# Nanobody mutations against a bacterial ferritin-like domain-containing protein

Target, a bacterial ferritin-like domain-containing protein: MKSRIFVKNLVQEIYRAHEAKKDIVLPGTQTSELPVEIIKHWLNFAVYYERTAVAFIGKWIKDYTQPDVIINFAHQIEDEANHYVWLRKHLASYGILPEDFTPPEEWRYLMEEYYPSLPTLVERLAAHNIASETGVLGFMEFNMNRFPPGIKETVAKVAKDELYHVTFGERLLIKYCITEELQEKARKATFEALDLMKKAREVFVSI

Starting nanobody, numbered sequentially along the chain: QVQLQESGGGLVQPGGSLRLSCAASGTSLFYGYLGWYRQAPGKERELVASIFAAEDTEYAESVEGRFTISRDNVKNTLYLQMNSLKPEDTAMYYCRDEYRESWGQGTQVTVSS

Modelled complex:
């Protein structure tokens, strides 16, 4: 399949998968603000996510010599590091240290084993940059008005950066995901990631 | 569901220009596959321009070289710059978020001869 058509179709399927899971939401009624314990809960996971993203993208970037891959992953590493610093500040305002957080096994596997283990560029881009980041973006957009103003401002900046990560992921997939073999790998990694993310979200909302 | 709102339509003379804008509701961000469509009286809705992966653009043959689709990430707004307008460009113009499959309400463009 032509890579442009493949990528358009894949991303369409990803958005349909996210829509089918939209009712896995934070507990409580839709109000102007989340309960403080839910905010703390979310911040713990968000800080964990951003720090581990720096780590696995840092592992990935050493595999490449292509200038366009290197510059975009380097930009993403900086973005994720900034997100970690901003969100960590908010978590600290509640007296919580990221070092005291132990992620549930579903999150640890996803972030510390699954993503780092992906072997190819097309699997890495499809699974994380597109499948995962669009899910994270959708979750933040849905809940944006439920955060206190200071945290809402941070979430808005994070969401804008995540959109950039999705966008360059699409561009690089169009360029590099050019064979049926690569397309099959990208598709398989996409749906594996979507399944793992669904399980991770179910655990997150059950607490 | 993303709610979309177009603006910038109106009456213009042949050879004139208009810029259409499309804004997403609330905190929604436009994702990477967006389009402008138009529907002339008595005709079916047709794709005018699309933008994919930030800068990958496609145009209907009838508007290529005259219309430019663009996105402003700061303003979270999709644009259609329409230059050298012709009476044949008279239509209701709609934006669409292709991935979310969401339509705007439309904005009328009328090019009077």
């Amino acid at each position: 399949m032509k890579s442009r058509i493949f990528v358009k179709n894949l991303v369409q399927e990803i958005y349909r998968a996210h829509e089918a899971k939209k009712d896995i939401v934070l507990p409580g009624t839709q109000t102007s603000e989340l309960p403080v314990e839910i905010i703390k809960h979310w911040l713990n996971f968000a800080v964990y996510y951003e720090r581990t993203a720096v780590a696995f993208i840092g592992k990935w970037i050493k595999d490449y010599t292509q200038p366009d891959v290197i510059i975009n992953f380097a930009h993403q590493i900086e973005d994720e590091a900034n997100h970690y610093v901003w969100l960590r500040k908010h978590l600290a305002s509640y007296g919580i240290l990221p070092e005291d957080f132990t992620p549930p096994e579903e999150w640890r596997y996803l972030m510390e084993e699954y993503y780092p283990s992906l072997p190819t560029l097309v699997e890495r881009l499809a699974a994380h940059n597109i499948a995962s980041e669009t899910g994270v973006l959708g979750f933040m957009e849905f809940n944006m008005n439920r955060f206190p103003p200071g945290i809402k401002e941070t979430v808005a900046k994070v969401a804008k950066d995540e959109l950039y990560h999705v966008t360059f992921g699409e561009r690089l997939l169009i360029k590099y995901c050019i064979t049926e073999e690569l397309q099959e790998k990208a598709r398989k990694a996409t749906f594996e990631a979507l399944d793992l993310m669904k399980k991770a979200r179910e655990v997150f909302v059950s607490i | 569901q993303v709610q979309l709102q177009e603006s910038g339509g109106g009456l213009v003379q042949p050879g004139g220009s208009l810029r259409l804008s499309c804004a997403a509701s609330g905190t929604s961000l436009f994702y990477g596959y967006l389009g402008w469509y138009r529907q002339a009286p008595g005709k079916e809705r047709e794709l005018v321009a699309s933008i994919f992966a930030a800068e990958d653009t496609e145009y209907a043959e009838s508007v290529e070289g005259r219309f430019t689709i663009s996105r402003d990430n700061v303003k979270n707004t999709l644009y259609l710059q329409m230059n050298s307008l012709k009476p044949e460009d008279t239509a209701m113009y709609y934006c669409r978020d292709e991935y979310r499959e969401s339509w705007g309400q439309g904005t009328q463009v009328t090019v009077s001869s």

All structures and binding effects described here are computed predictions, not measurements.

## F30L + E101L

The first candidate, F30L + E101L, is predicted to be damaging, so the starting design stays. In the binder's CDR3, Glu101 forms a hydrogen bond with target Gln12 and a salt bridge with target Arg16; leucine can make neither. In CDR1, either residue at position 30 only grazes target Leu163. The two mutations' effects cannot be separated.

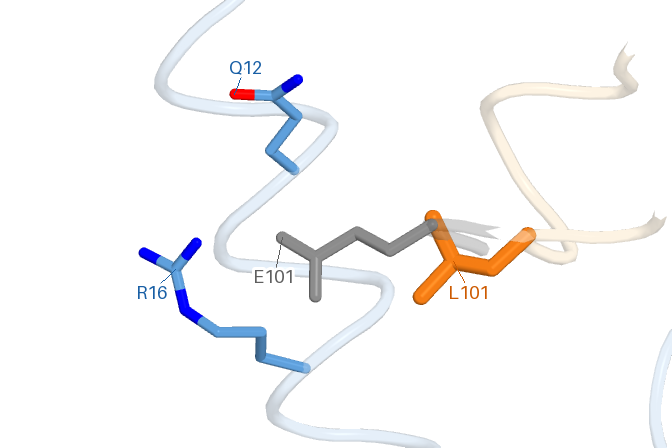
E101L beside Gln12 and Arg16, with the old side chain gray, the new one orange and target residues blue. These views use one predicted model apiece and draw its polar contacts as dashes; the text counts only contacts that most of the models share.

## Y31R + Y33K

Y31R + Y33K is predicted to be severely damaging and is discarded. No reliable bound arrangement emerges. In CDR1, Tyr31 originally lies against target Tyr15, Leu137 and Leu163, and Tyr33 against target Lys8. Placing positive charges in a hydrophobic patch and beside a lysine is a plausible cause.

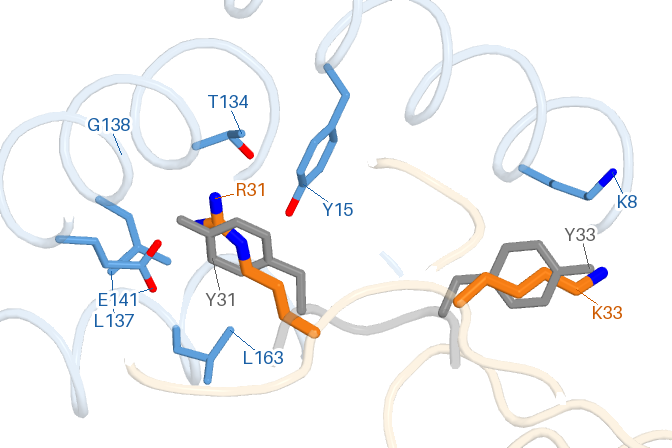
Y31R + Y33K with target Lys8, Tyr15, Leu137 and Leu163.

## G32H + Y99N

Heavy damage is predicted for G32H + Y99N, which is dropped. The model cannot place this binder with confidence. Its Tyr99 normally covers target Val11, Gln12 and Tyr15 and hydrogen-bonds to Glu170, a span too great for asparagine. Histidine may also crowd the spot where CDR1's Gly32 approaches Glu170.

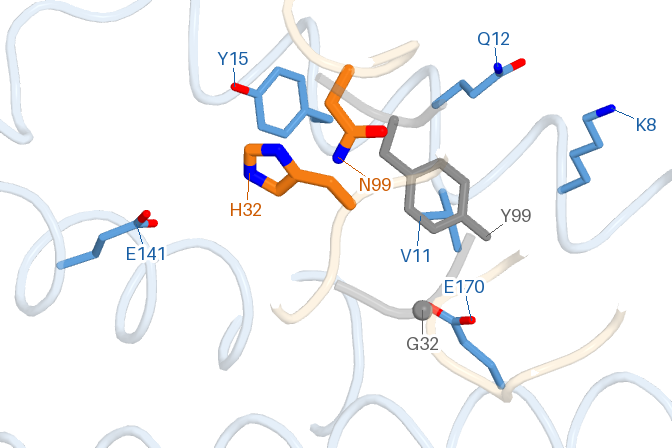
G32H + Y99N with target Val11, Gln12, Tyr15 and Glu170.

## A53K

On its own, A53K is predicted to be strongly damaging and is set aside. Ala53 in CDR2 rests against target Glu170 and Arg171, whereas the lysine variant has no dependable modelled position. Repulsion from Arg171, or burial of the new charge, may outweigh any attraction to Glu170.

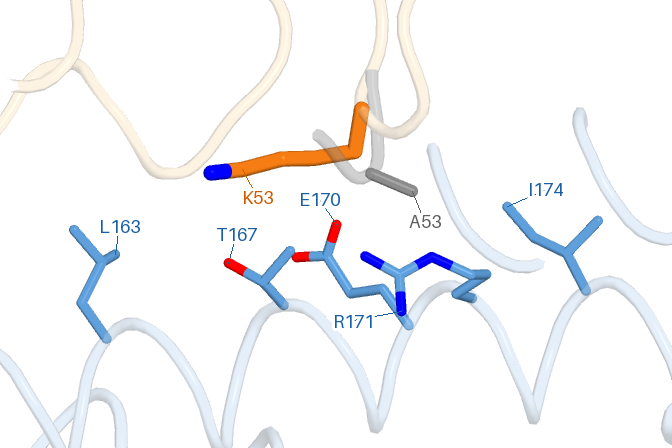
A53K with target Glu170, Arg171 and Ile174.

## E58D + E101D

E58D + E101D is predicted to be tolerated, with no real change, and the starting design remains. In CDR2, Asp58 keeps the salt bridge that Glu58 makes with target Lys8 and adds one to Arg4. The shorter Asp101 loses hold of target Gln12 and Arg16. Gain and loss may cancel, or neither may matter much.

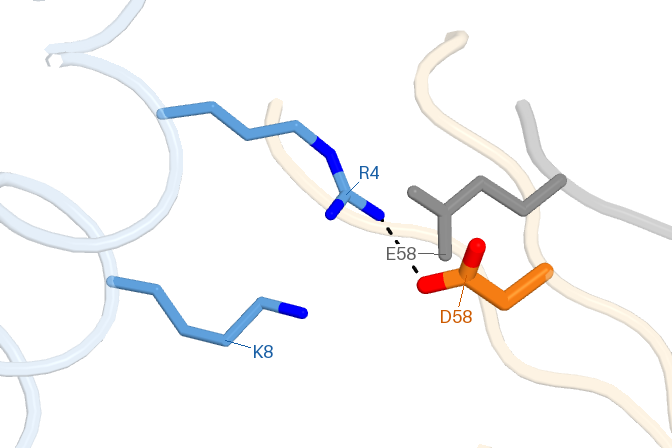
E58D beside target Arg4 and Lys8.

## L29I + R100G

The prediction for L29I + R100G is damaging, and neither mutation is kept. CDR1's Ile29 retains the backbone hydrogen bond to target Glu141, but its side chain trades Glu141 and Ala159 for Leu163. Glycine removes the salt bridge between CDR3's Arg100 and Glu141, and binder Tyr99 loses its hydrogen bond to target Glu170.

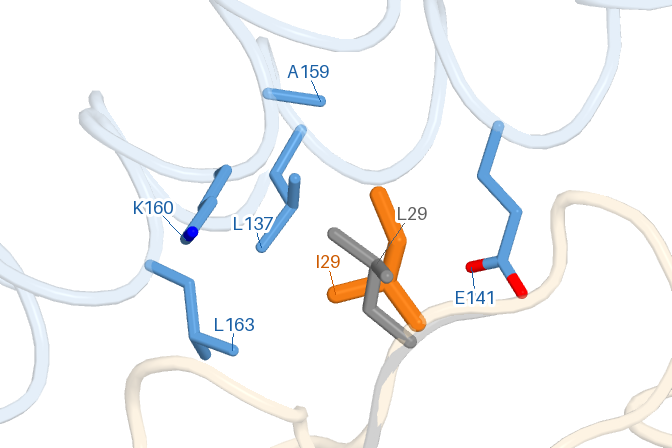
L29I with target Glu141, Ala159 and Leu163.

## S28Y + L29F

S28Y + L29F is predicted to be advantageous and becomes the best design so far. Binder Tyr28 leans on target Glu141, which serine hardly reaches. Phe29 preserves leucine's contacts with Glu141 and Ala159 and extends to Leu163. The larger rings probably cover this helical surface more fully, although neither is tested alone.

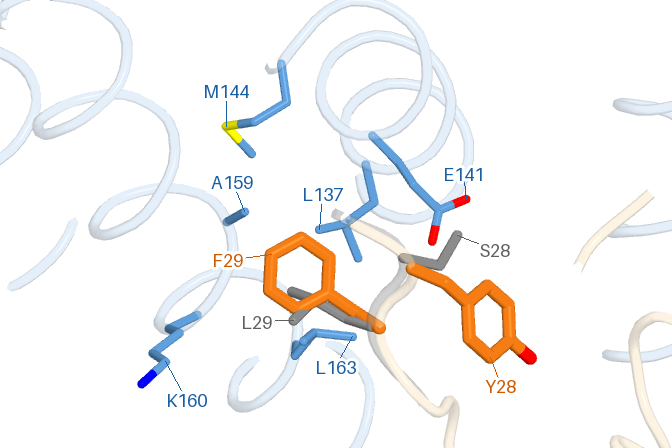
S28Y + L29F with target Glu141, Ala159 and Leu163.

## E98L + R100I

Added to that design, E98L + R100I is predicted to be very damaging and is rejected. CDR3 loses the backbone hydrogen bond from Glu98 to target Gln12, the Arg100 salt bridge to Glu141 and the Tyr99 hydrogen bond to Glu170. The hydrophobic replacements offer little in return, only brushing Gln12 and Tyr15.

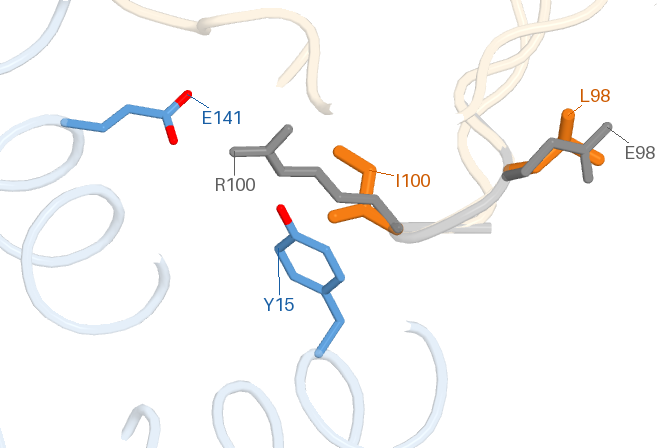
E98L + R100I with target Tyr15 and Glu141.

## A54T + Y99N

A54T + Y99N is not retained, as it is predicted to be highly damaging. Thr54 in CDR2 gains contact with target Arg171 and Ile174. Asn99, however, holds only Val11, giving up tyrosine's contacts with Gln12, Tyr15 and Glu170. Both candidates containing Y99N fare badly, which implicates the missing ring without isolating it.

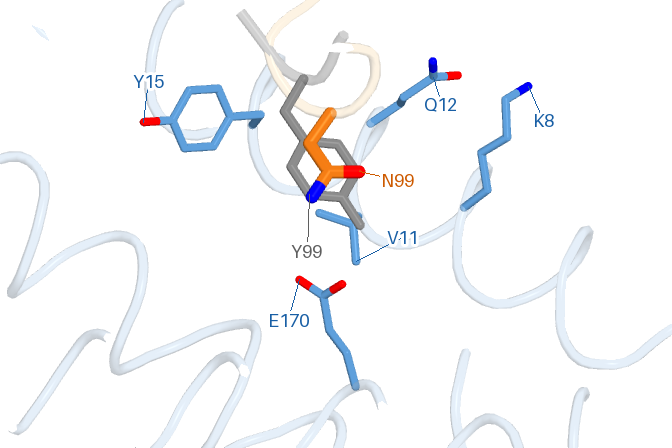
Y99N with target Val11, Gln12, Tyr15 and Glu170.

## A53S + E55D

A damaging effect is predicted for A53S + E55D, leaving the best design so far unchanged. In this background, binder Ala53 lightly touches target Thr167, Glu170, Arg171 and Ile174, while serine skims only Arg171. Asp55 loses glutamate's faint contact with Arg171. CDR2 appears to loosen, though such marginal contacts explain little.

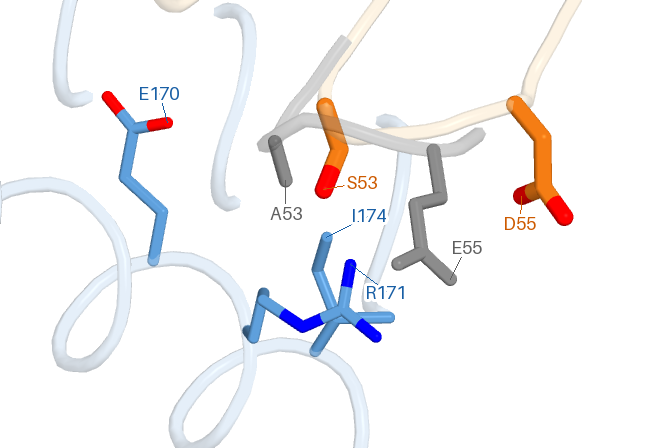
A53S + E55D with target Glu170, Arg171 and Ile174.

## T27Y + G32A

T27Y + G32A is predicted to be damaging and goes no further. CDR1's Tyr27 keeps target Met144 and reaches Lys152 and Ala156, but forfeits threonine's hydrogen bond to the Glu141 backbone. Ala32, like glycine, hardly meets target Glu170, yet the bond from binder Tyr99 to that residue disappears. The added surface seems not to compensate.

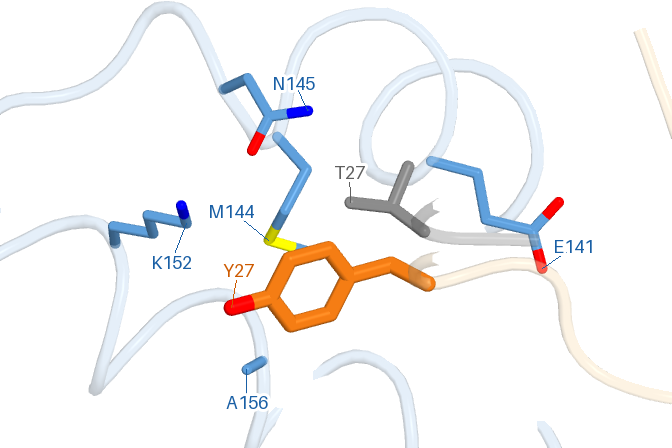
T27Y with target Glu141, Met144, Lys152 and Ala156.

## T27N + A53L

Predicted to be advantageous, T27N + A53L becomes the best design so far. Binder Asn27 stays against target Met144 and exchanges the hydrogen bond to Glu141 for one to Asn145. Leu53 settles on target Glu170 and Arg171, with a backbone hydrogen bond to the latter. Leucine may suit the aliphatic stems of these residues without adding charge as lysine does, but either mutation could supply the gain.

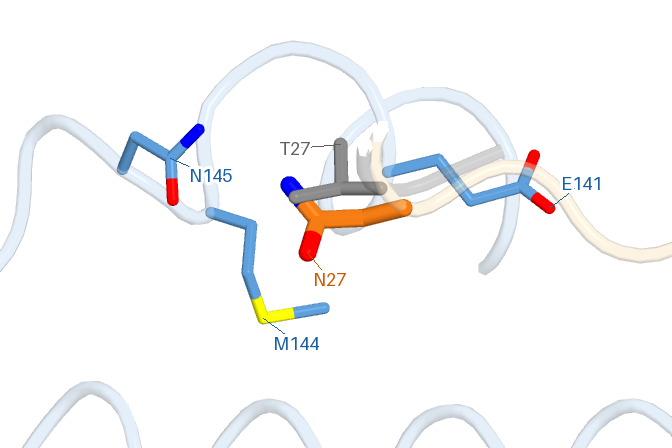
T27N with target Glu141, Met144 and Asn145.

## F52E + E101W

F52E + E101W is predicted to be severely damaging and is abandoned. No trustworthy complex is obtained. CDR2's Phe52 had rested on target Arg4, Lys8 and Ile174, and glutamate would replace that broad nonpolar face with a charge, albeit a complementary one. Trp101 would add bulk while removing the salt bridge to target Arg16.

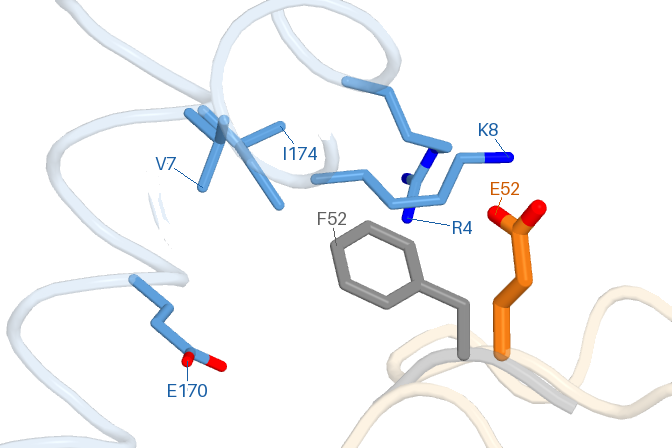
F52E with target Arg4, Lys8 and Ile174.

## F29D

The single mutation F29D is predicted to be damaging, so Phe29 stays. In the best design so far, this ring contacts target Leu137, Glu141, Ala159, Lys160 and Leu163. Aspartate keeps the backbone hydrogen bond to Glu141 and the Leu163 contact, but brings its negative charge close to Glu141. Lost hydrophobic coverage and repulsion probably both contribute.

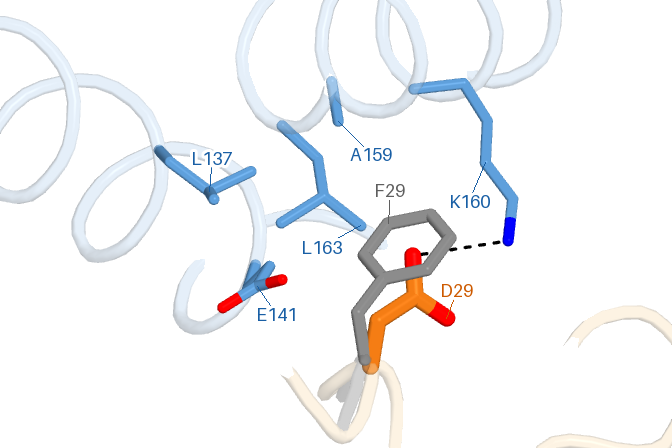
F29D with target Leu137, Glu141, Ala159, Lys160 and Leu163.

## Y28R + F29Y

For Y28R + F29Y the predicted effect is damaging, and the pair is dropped. Binder Arg28 loses tyrosine's hydrogen bond to target Gln30 and scarcely engages Glu141, despite their opposite charges. Tyr29 keeps the backbone bond, but its side chain retains only Leu163, suggesting that the extra hydroxyl fits poorly.

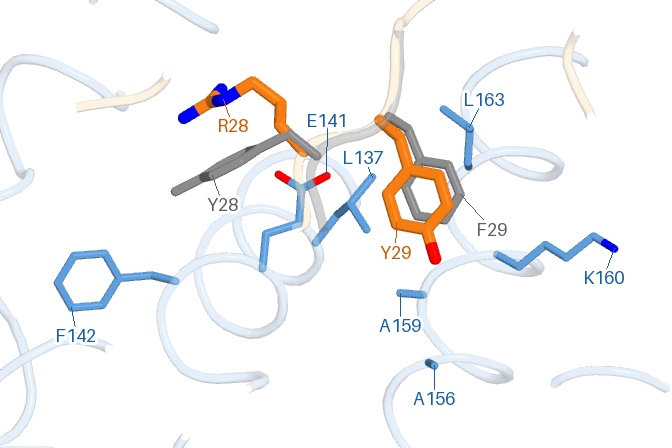
Y28R + F29Y with target Leu137, Glu141, Ala159 and Leu163.

## Y31F + R100L

Y31F + R100L is predicted to be strongly damaging and is not adopted. Binder Phe31 still contacts target Tyr15, Leu137 and Leu163, but lacks the hydrogen bond that Tyr31 makes to Glu141 in this background. Leu100 lies against Tyr15 and gives up arginine's salt bridge, while binder Tyr28 also leaves Glu141. Much of the hold on that glutamate is thus lost at once.

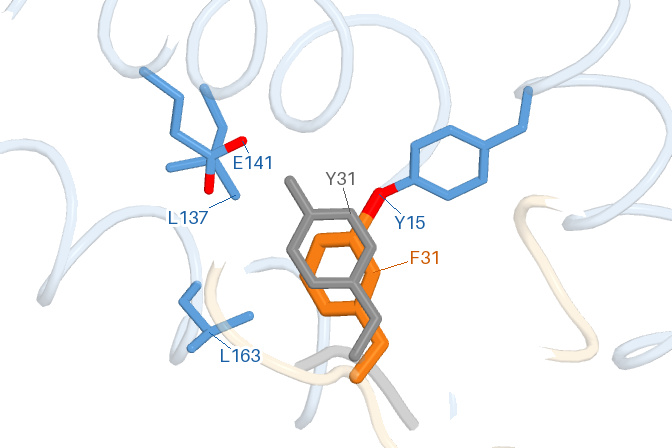
Y31F with target Tyr15, Leu137, Glu141 and Leu163.

## Y31I

Y31I alone is predicted to be advantageous and is carried forward. Binder Ile31 keeps target Tyr15 and Leu163 but loses Leu137 and Glu141, so the contacts do not explain the gain; a compact hydrophobe may simply fit better. The tyrosine's hydrogen bond is evidently dispensable, which points toward R100L as the likelier problem in the previous candidate.

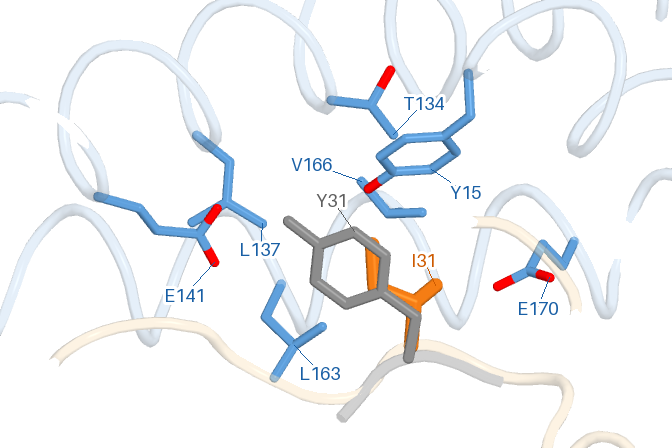
Y31I with target Tyr15, Leu137, Glu141 and Leu163.

## F29V + E98R

F29V + E98R is predicted to be highly damaging and is discarded. Binder Val29 keeps the backbone hydrogen bond to target Glu141 and touches Leu163, but loses the ring's packing against Glu141 and Ala159. Arg98 loses the backbone hydrogen bond to target Gln12. Both CDR1 and CDR3 therefore give up contacts.

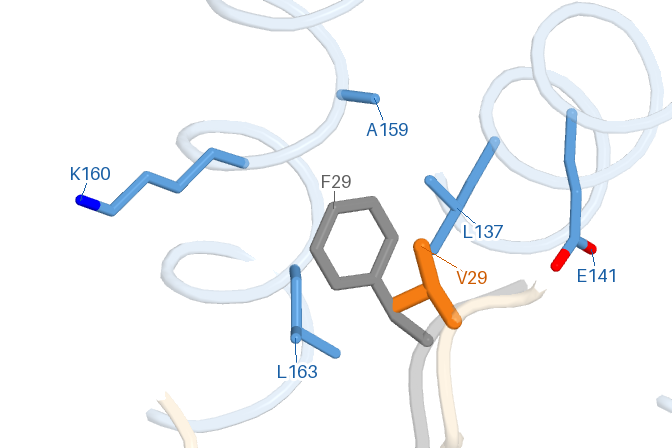
F29V with target Glu141, Ala159 and Leu163.

## The final design

The best design overall carries T27N + S28Y + L29F + Y31I + A53L. It is predicted to bind far better than the start, with a confidently modelled interface.

Final sequence: QVQLQESGGGLVQPGGSLRLSCAASGNYFFIGYLGWYRQAPGKERELVASIFLAEDTEYAESVEGRFTISRDNVKNTLYLQMNSLKPEDTAMYYCRDEYRESWGQGTQVTVSS

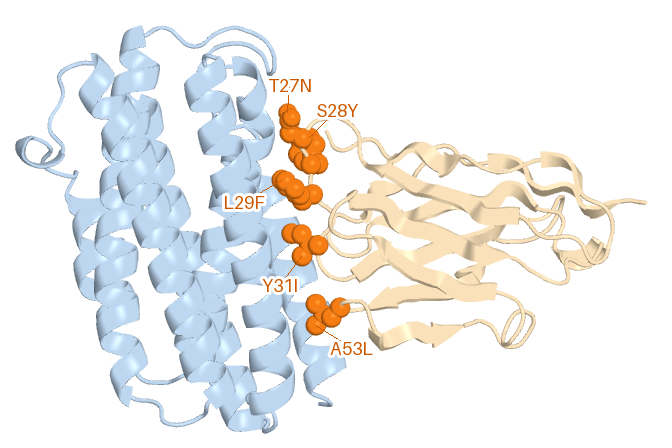
The final complex, with the target pale blue, the binder pale orange and the mutated side chains as orange spheres.

## What the predictions favor

In CDR1, the predictions favor hydrophobic side chains against the target's helices: Phe29 over Ala159 and Leu163, and Ile31 against Tyr15 and Leu163. The small, polar Asn27 sits by target Met144, and Tyr33 by Lys8. Target Glu141 is a hub, engaged by the binder's Tyr28 ring, the backbone of residue 29 and the Arg100 salt bridge.

In CDR2, they favor aromatic Phe52 against target Arg4, Lys8 and Ile174, uncharged Leu53 on Glu170 and Arg171, and acidic Asp56 paired with Arg4. In CDR3, Tyr99 spans the target from Val11 and Tyr15 to Glu170, while Glu98 bonds to Gln12 through its backbone. Glu101 pairs with Arg16, although losing that bridge is tolerated in one candidate.

The clearest things to avoid are aspartate at binder position 29 and lysine at 53, each predicted to be damaging alone. Paired mutations also argue, less directly, against charges at 31, 33 or 52, small or polar residues at 29, and replacing Glu98, Tyr99 or Arg100.